A minibinder against a thiol-disulfide oxidoreductase

The surface covered by this binder is a largely helical patch on a thiol-disulfide oxidoreductase from Candidatus Kaiserbacteria. A helix near the target's N-terminus contributes small nonpolar side chains among lysines, an arginine and a glutamate, while the C-terminal region supplies leucines and aromatic rings.

Target sequence: MDSRQSKLYFDDTCKVCSVAAERAQKMSGVQLHGVANDTESGFSHEHLMKEIHLVDSDGSVHKGADAVIELLARSRGWKWFAPVLRLPGVHSLAVAFYRFVAKHRHLP

Starting binder, 69 residues: PPSLSPAERARAKRIFALPAMSFVNFLDAGADDDEAELRRDIDRFRRRMREGGPDGAEDAMADFLRRMQ

Folding the sequences together gives this model.
């Protein structure tokens, strides 16, 4: 899969999200799409604001922690973490961490 | 949602240190010189992790995310 044709939708009103998305682009080559003005993806604004969406050129969609794992798997310098994150106990921890970050980025 | 004993909750808090440190290291990777605010927030998080250890990881990450808003 050529990551340069994949699109990453992320909350561009969130600074930590924007920094993380920029790092993912630098390391994997995905195209960044901020969700504040999205009219073309076909996803609801509410869903895009809840979690990141990684959309591949073949139409496959990865969301949240699973999107993070896929981005790492395709990243220069971080790809060795993806097999570890797919281990059952480690995956659960990654999901819990993602939810923690998502929760705190929406707090006033 | 499953109920956790006090010991299980304490263990979960300590294990949280690993993904928290990994995330901050990911953000720091590729940081350039014009990201001084990010670097200060990262240094504060790392200092809090040194002082509080793994038991304080959840609070340190919450503080980091709040400052990054």
């Amino acid at each position: 899969m050529d990551s340069r044709q994949s699109k990453l939708y992320f909350d561009d009103t969130c600074k930590v999200c924007s920094v993380a998305a920029e790092r993912a682009q630098k390391m994997s080559g995905v195209q960044l799409h901020g969700v504040a003005n999205d009219t073309e993806s076909g996803f609801s604004h509410e869903h895009l604001m809840k979690e990141i969406h990684l959309v591949d050129s073949d139409g496959s969609v990865h969301k949240g922690a699973d999107a993070v794992i896929e981005l790492l798997a395709r990243s220069r310098g971080w790809k060795w973490f993806a097999p570890v994150l797919r281990l059952p106990g480690v995956h659960s921890l990654a999901v819990a961490f993602y939810r923690f970050v998502a929760k705190h980025r929406h707090l006033p | 949602p499953p109920s956790l004993s006090p010991a299980e909750r304490a263990r979960a808090k300590r294990i949280f240190a690993l993904p928290a440190m990994s995330f901050v290291n990911f953000l720091d990777a590729g940081a350039d010189d014009d990201e001084a605010e990010l670097r200060r927030d990262i240094d504060r998080f790392r200092r809090r992790m040194r002082e509080g250890g793994p038991d304080g990881a959840e609070d340190a990450m919450a503080d980091f995310l709040r400052r990054m808003q």

All structures and effects on binding described here come from a prediction model, not from laboratory measurement.

In the starting design, the binder's first helix lays Ile15, Phe16, Pro19, Phe23, Phe26 and Leu27 across this patch. Its third helix adds Met61, Leu65 and Met68, and its Glu35 and Glu37 form salt bridges with target Arg23 and Lys15. Each variant is made from the best design so far, called the current lead, and is compared with it. All changes are in the binder.

The thing to know about L27F is that it is predicted to weaken binding. Binder Leu27 rests against target Val19 and Ala20, with a backbone hydrogen bond to target Arg23. Phenylalanine keeps these contacts and also reaches target Val16, so no lost contact explains the result. The ring may simply fit less comfortably, and leucine is kept.

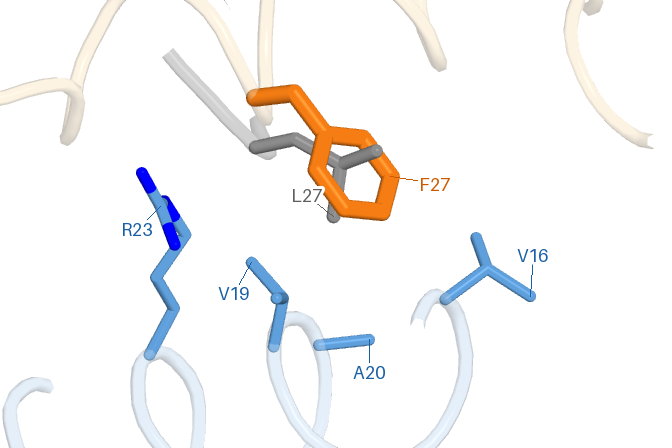
L27F beside target Val16, Val19, Ala20 and Arg23, with the old side chain in gray, the new one in orange and target residues in blue. These views use one predicted model apiece and draw its polar contacts as dashes; the text goes by what most predictions agree on, which may be fewer bonds.

For E58F/M61W/Q69L, the computed binding outlook is strongly negative. Binder Glu58 and Met61 originally lie against target Phe100, with the methionine also meeting target Phe97, and binder Gln69 hydrogen-bonds to the backbone of target His104 and Leu107. The variant has no reliable placement on the target. The new rings may crowd the interface, and a leucine side chain cannot make hydrogen bonds, but these effects cannot be separated.

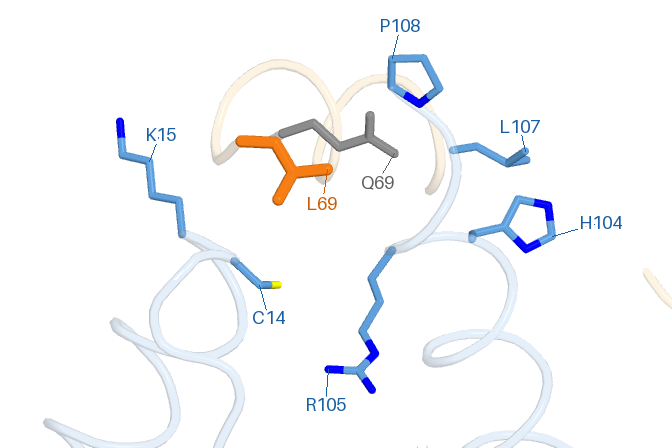
Q69L near target Lys15, His104, Arg105 and Leu107.

The L65R variant is expected to bind far less tightly than the current lead. Leu65, on the binder's third helix, sits among target Val16, Phe100, Val101 and His104. With arginine there, the model cannot settle on a complex. The likely cause is the cost of taking a charged group out of water and into a mostly nonpolar site.

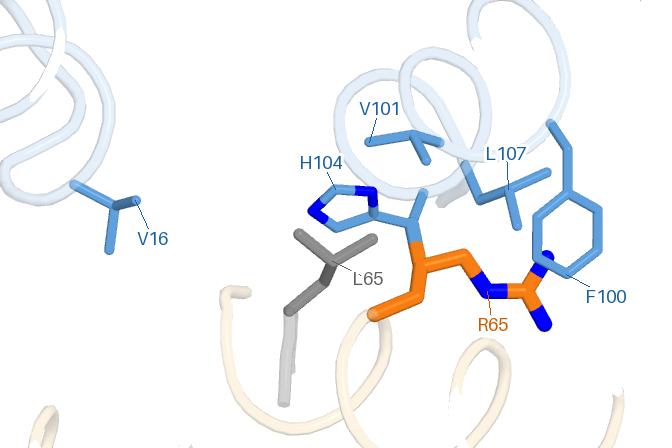
L65R among target Val16, Phe100, Val101, His104 and Leu107.

Introduce L38E and what you get is a steep decline in predicted binding. Leu38, on the binder's second helix, only grazes target Val19 and Arg23, yet the glutamate variant loses any dependable binding mode. Such light contact does not account for so large an effect. The leucine may help hold the binder's own helices together, a job that suits a carboxylate poorly.

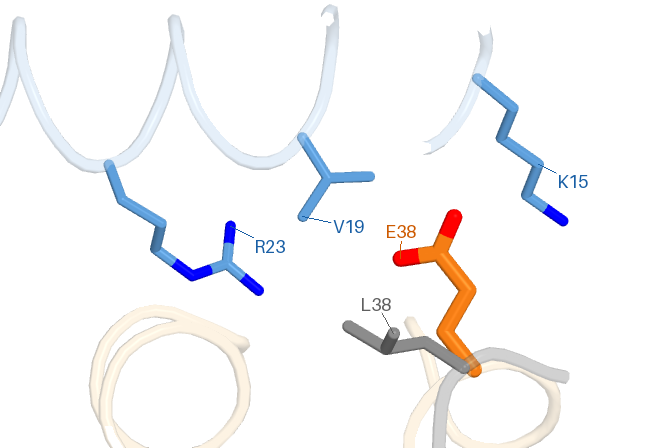
L38E near target Lys15, Val19 and Arg23, with the variant laid onto the earlier design's pose.

P19F is modelled as strongly favorable for binding. Pro19, in the binder's first helix, touches target Leu93 and Phe97. Phenylalanine keeps both and extends to target Leu85 and Ala94, while binder Phe26 gains contact with target Ala24. The benefit could come from burying more nonpolar surface, or from restoring the backbone hydrogen bond that proline denies a helix. This variant becomes the current lead.

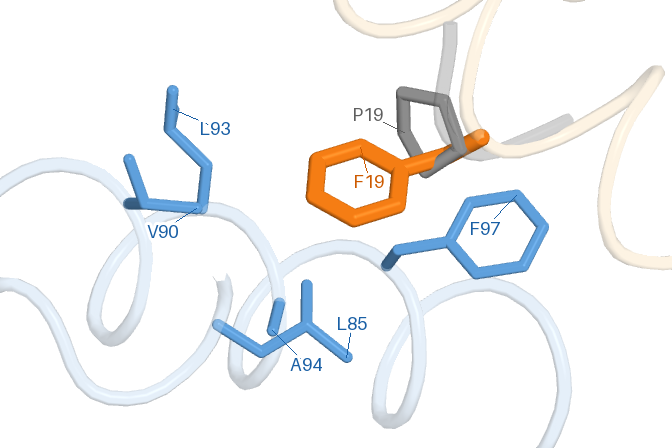
P19F among target Leu85, Val90, Leu93, Ala94 and Phe97.

The main point about F16E/F26L/L27R is that it greatly weakens the predicted interaction. In the lead, binder Phe16 meets target Phe97 and Phe100, and binder Phe26 occupies a site lined by target Ala20, Arg23, Ala24, Met27, Leu72 and Trp78. The variant shrinks the side chain in that site and puts charges at binder positions 16 and 27. No convincing complex forms in the model, probably because the first helix loses much of its nonpolar face.

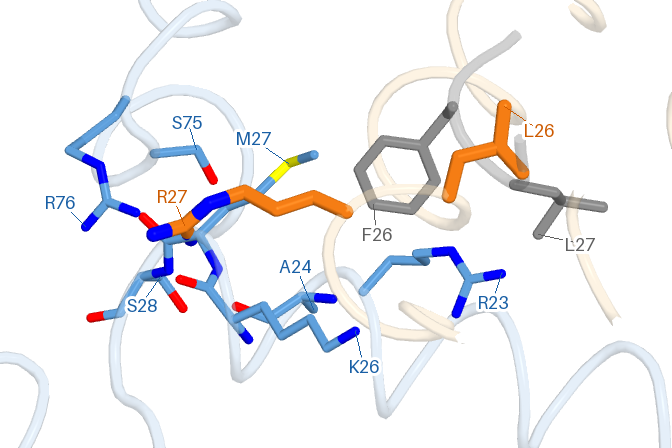
F26L/L27R near target Arg23, Ala24, Lys26 and Met27, with the variant superimposed on the earlier design's pose.

The binding outlook for A20Y is predicted to be negative. Ala20, in the binder's first helix, touches target Phe97, and tyrosine reaches target Phe100 as well. Binder Phe16, however, loses Phe100 and meets target Leu93 and Ala96 instead. The tyrosine appears to displace a well-placed neighbor, so its added contact comes at a price. Alanine stays.

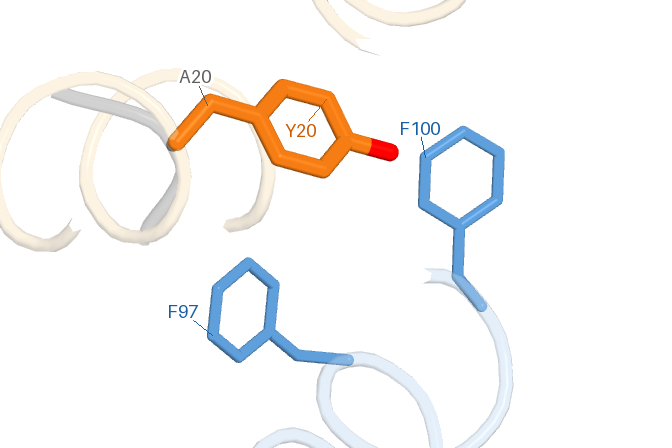
A20Y beside target Phe97 and Phe100.

By prediction, the L27I/D28E/E35Y variant should bind less tightly than the current lead. Binder Ile27 adds contact with target Val16 but lacks the backbone hydrogen bond to target Arg23. That arginine also loses its salt bridge with binder Glu35 and a glancing contact with binder Asp28, and neither replacement engages the target consistently. Elsewhere, binder Phe26 leaves target Ala24, and the backbone hydrogen bond between binder Gly30 and target Lys26 disappears. A loosening of this polar network plausibly contributes.

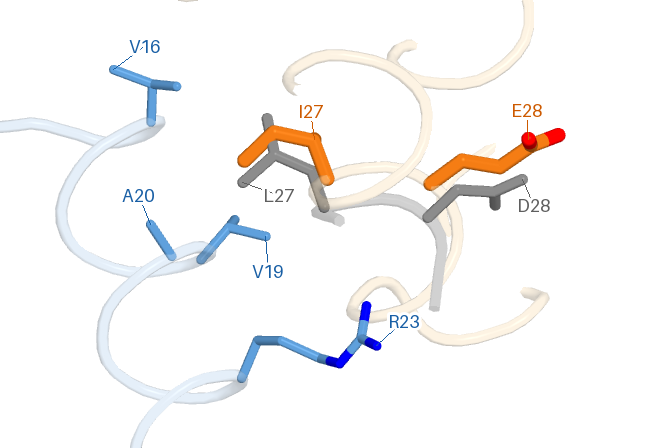
L27I/D28E beside target Val16, Val19, Ala20 and Arg23.

Introducing F19L/L27R/L65D brings a large drop in computed binding. Binder Phe19, Leu27 and Leu65 all cover nonpolar target surface in the lead, whereas the variant's position on the target is uncertain. Charges at binder positions 27 and 65 are plausible causes, particularly given the result of L65R, though no change is isolated here.

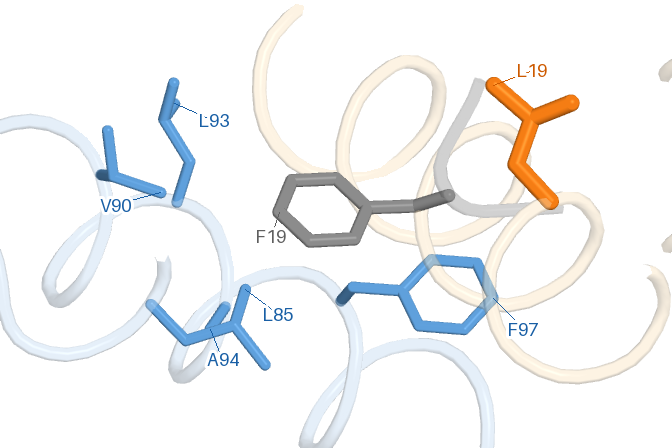
F19L near target Leu85, Leu93, Ala94 and Phe97, with the variant placed on the earlier design's pose.

F26M/E37Y/Q69R is predicted to be unfavorable for binding. Binder Met26 still reaches target Met27 and Trp78 but gives up the rest of the site that phenylalanine fills. Binder Tyr37 leans on target Lys15 without the salt bridge that glutamate makes. Binder Arg69 only brushes target Lys15 and Arg105, where glutamine hydrogen-bonds to the backbone of target His104, Arg105 and Leu107. Any of these losses could contribute.

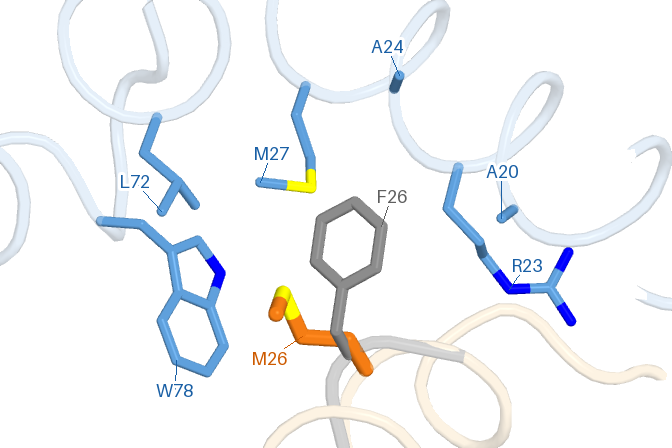
F26M among target Ala20, Arg23, Ala24, Met27, Leu72 and Trp78.

What matters about F26M/E58D/M61Q is that it sharply weakens modelled binding. Besides removing the ring of binder Phe26, it alters the third-helix residues lying against target Phe100, shortening Glu58 and replacing Met61 with a polar amide. The resulting complex is too uncertain for new contacts to be read. Thinning the packing on two helices at once may be more than the interface tolerates.

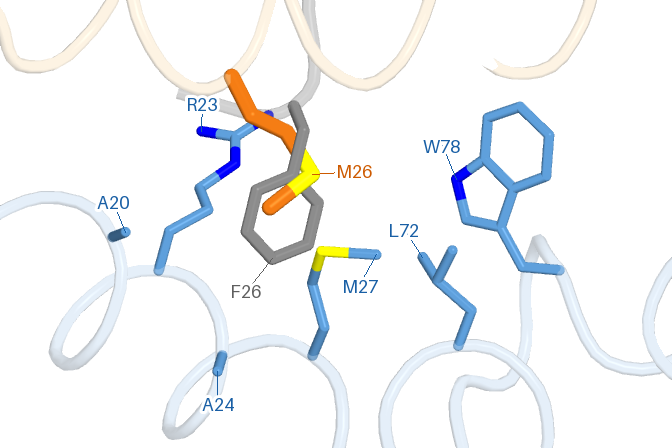
F26M with target Ala20, Arg23, Ala24, Met27, Leu72 and Trp78.

For F26S/L27N/D32E, the predicted outlook is very poor. Small polar groups replace binder Phe26 and Leu27, which cover the target helix around Ala20, and binder Asp32, a salt-bridge partner of target Lys26, is lengthened. The model finds no trustworthy arrangement of the two proteins. Since glutamate preserves the charge, the loss of nonpolar packing seems the likelier cause.

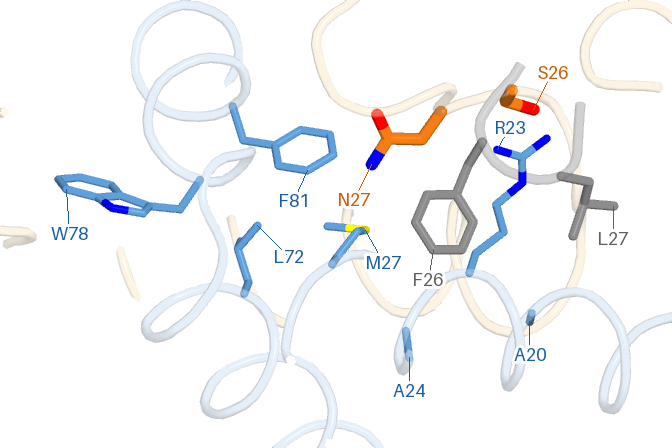
F26S/L27N near target Ala20, Arg23, Met27, Trp78 and Phe81.

The L27F/A29L/D32E variant is expected to bind much less tightly than the current lead. Binder Phe27 again adds target Val16, and binder Glu32 keeps the salt bridge with target Lys26. In the binder's loop, position 29 trades a backbone hydrogen bond with target Arg23 for contact with target Trp78. Binder Gly30 loses its hydrogen bond to target Lys26, binder Phe26 loses target Ala24, and binder Glu35 approaches the like-charged target Glu22. The decline exceeds that of L27F alone in the starting design, which suggests an added cost from disturbing the loop.

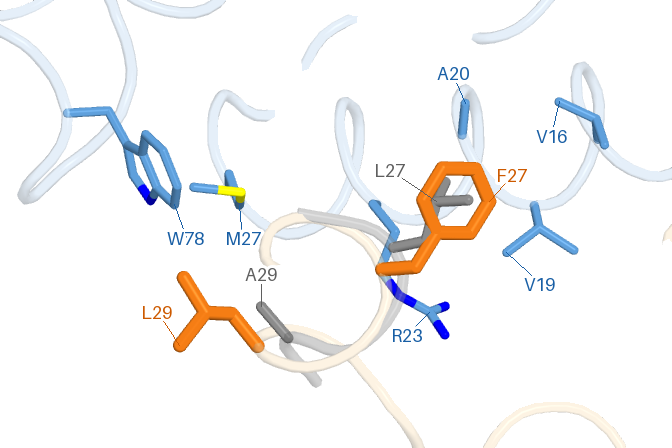
L27F/A29L near target Val16, Val19, Ala20, Arg23, Met27 and Trp78.

Introduce G30D/E35D/M68F and predicted binding declines. Binder Asp30 forms a salt bridge with target Lys26 in place of glycine's backbone hydrogen bond, and the shortened acid at binder position 35 switches from target Arg23 to Lys15. Binder Phe68 keeps methionine's contacts with target Lys15 and Val16 and adds target Val19. These exchanges look reasonable, and the contacts do not show which is costly.

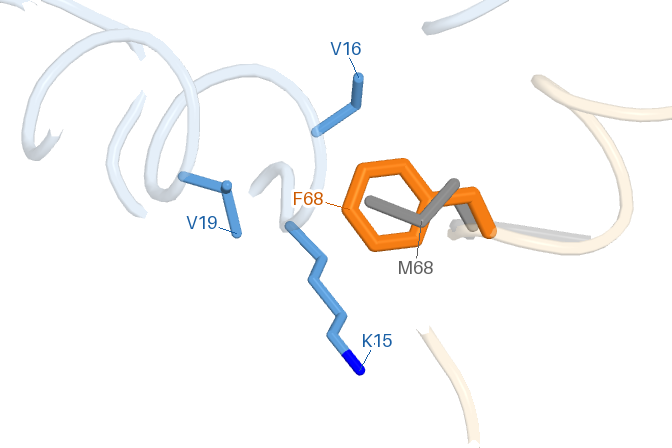
M68F beside target Lys15, Val16 and Val19.

G30D alone is computed to have essentially no effect on binding. This binder loop position keeps its backbone hydrogen bond with target Lys26, an interaction that needs no particular side chain. Binder Asp32 and Glu35 come close to the negative charge of target Glu22, with no evident net penalty. The current lead still carries only P19F.

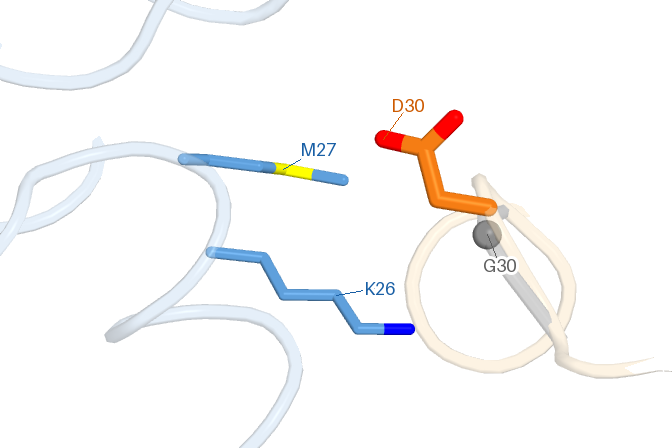
G30D beside target Lys26 and Met27.

The thing to know about F19L/G30D/A36P is that it strengthens the predicted interaction. Of phenylalanine's partners, binder Leu19 retains only target Phe97. Binder Asp30 keeps the backbone hydrogen bond with target Lys26, binder position 36 has no lasting target contact as alanine or proline, and binder Ser22 gains contact with target Phe81. The contacts do not readily explain the gain. Proline may steady the start of the second helix, and leucine, like phenylalanine, is nonpolar and compatible with the first. G30D is neutral alone, but credit within the combination cannot be assigned. All three changes pass into the current lead.

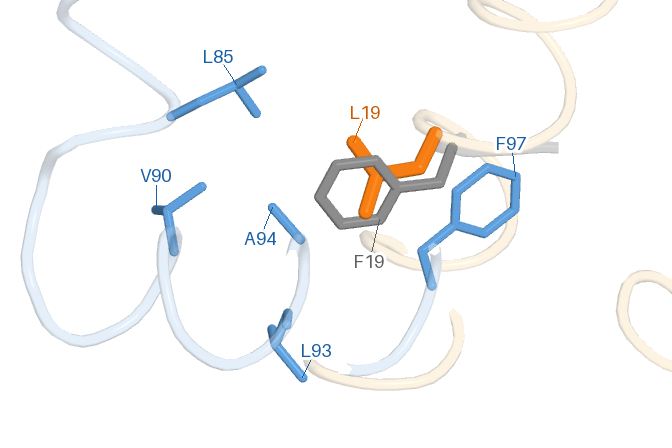
F19L near target Leu85, Val90, Leu93, Ala94 and Phe97.

The predicted binding outlook for E35D is about neutral. Binder Glu35 pairs with target Arg23 but also lies near target Glu22. The shorter aspartate leaves both and pairs with target Lys15. One electrostatic arrangement seems about as good as the other, and glutamate is retained.

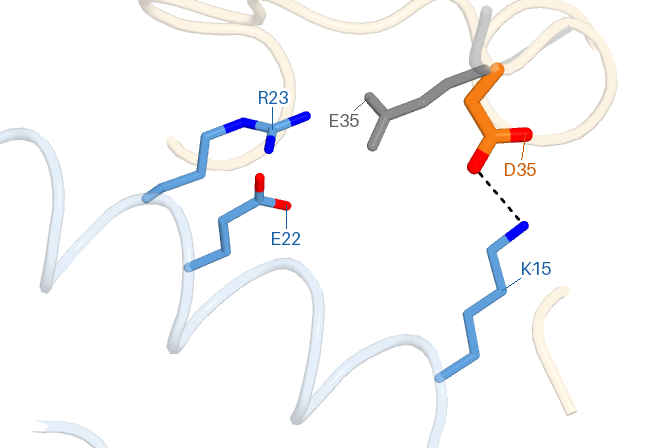
E35D near target Lys15, Glu22 and Arg23.

The best design overall carries P19L/G30D/A36P relative to the start. It is predicted to bind far better than the starting design, and its interface is modelled with confidence.

Final binder: PPSLSPAERARAKRIFALLAMSFVNFLDADADDDEPELRRDIDRFRRRMREGGPDGAEDAMADFLRRMQ

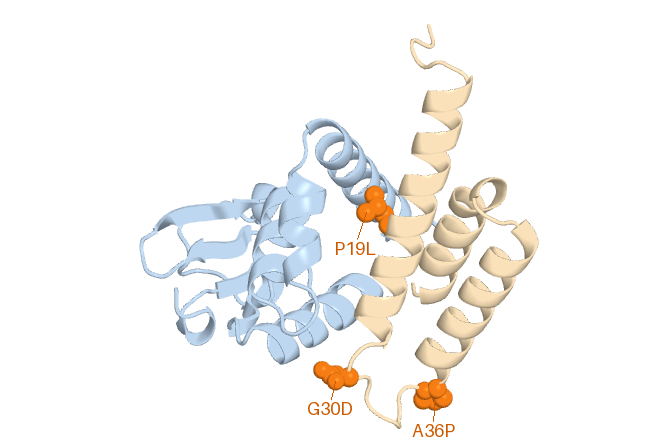
The final complex, with the target in pale blue, the binder in pale orange and the side chains changed by P19L/G30D/A36P as orange spheres.

Against this target, the predictions favor a broad nonpolar face built from the binder's first and third helices. Binder Phe16, Phe23 and Met61 gather around target Phe97 and Phe100, binder Phe26 fills the site beside target Met27 and Trp78, and leucine suits binder positions 27 and 65. Binder position 19 does better with phenylalanine or leucine than with proline, and position 20 does better with alanine than with tyrosine. Binder Leu38 is worth keeping despite its marginal contact. The evidence is most direct at binder positions 19, 20, 27, 38 and 65, each of which is changed alone in a variant.

Around that face, the favored design keeps backbone hydrogen bonds to target Arg23 and Lys26, offers acidic side chains to target Lys15, Arg23 and Lys26, and uses binder Gln69 to engage the target's C-terminal backbone. Aspartate is tolerated at binder positions 30 and 35. The predictions argue against putting charged or small polar groups in the nonpolar face, and against adding bulk merely to touch more of the target, especially where it shifts a neighbor or costs a hydrogen bond.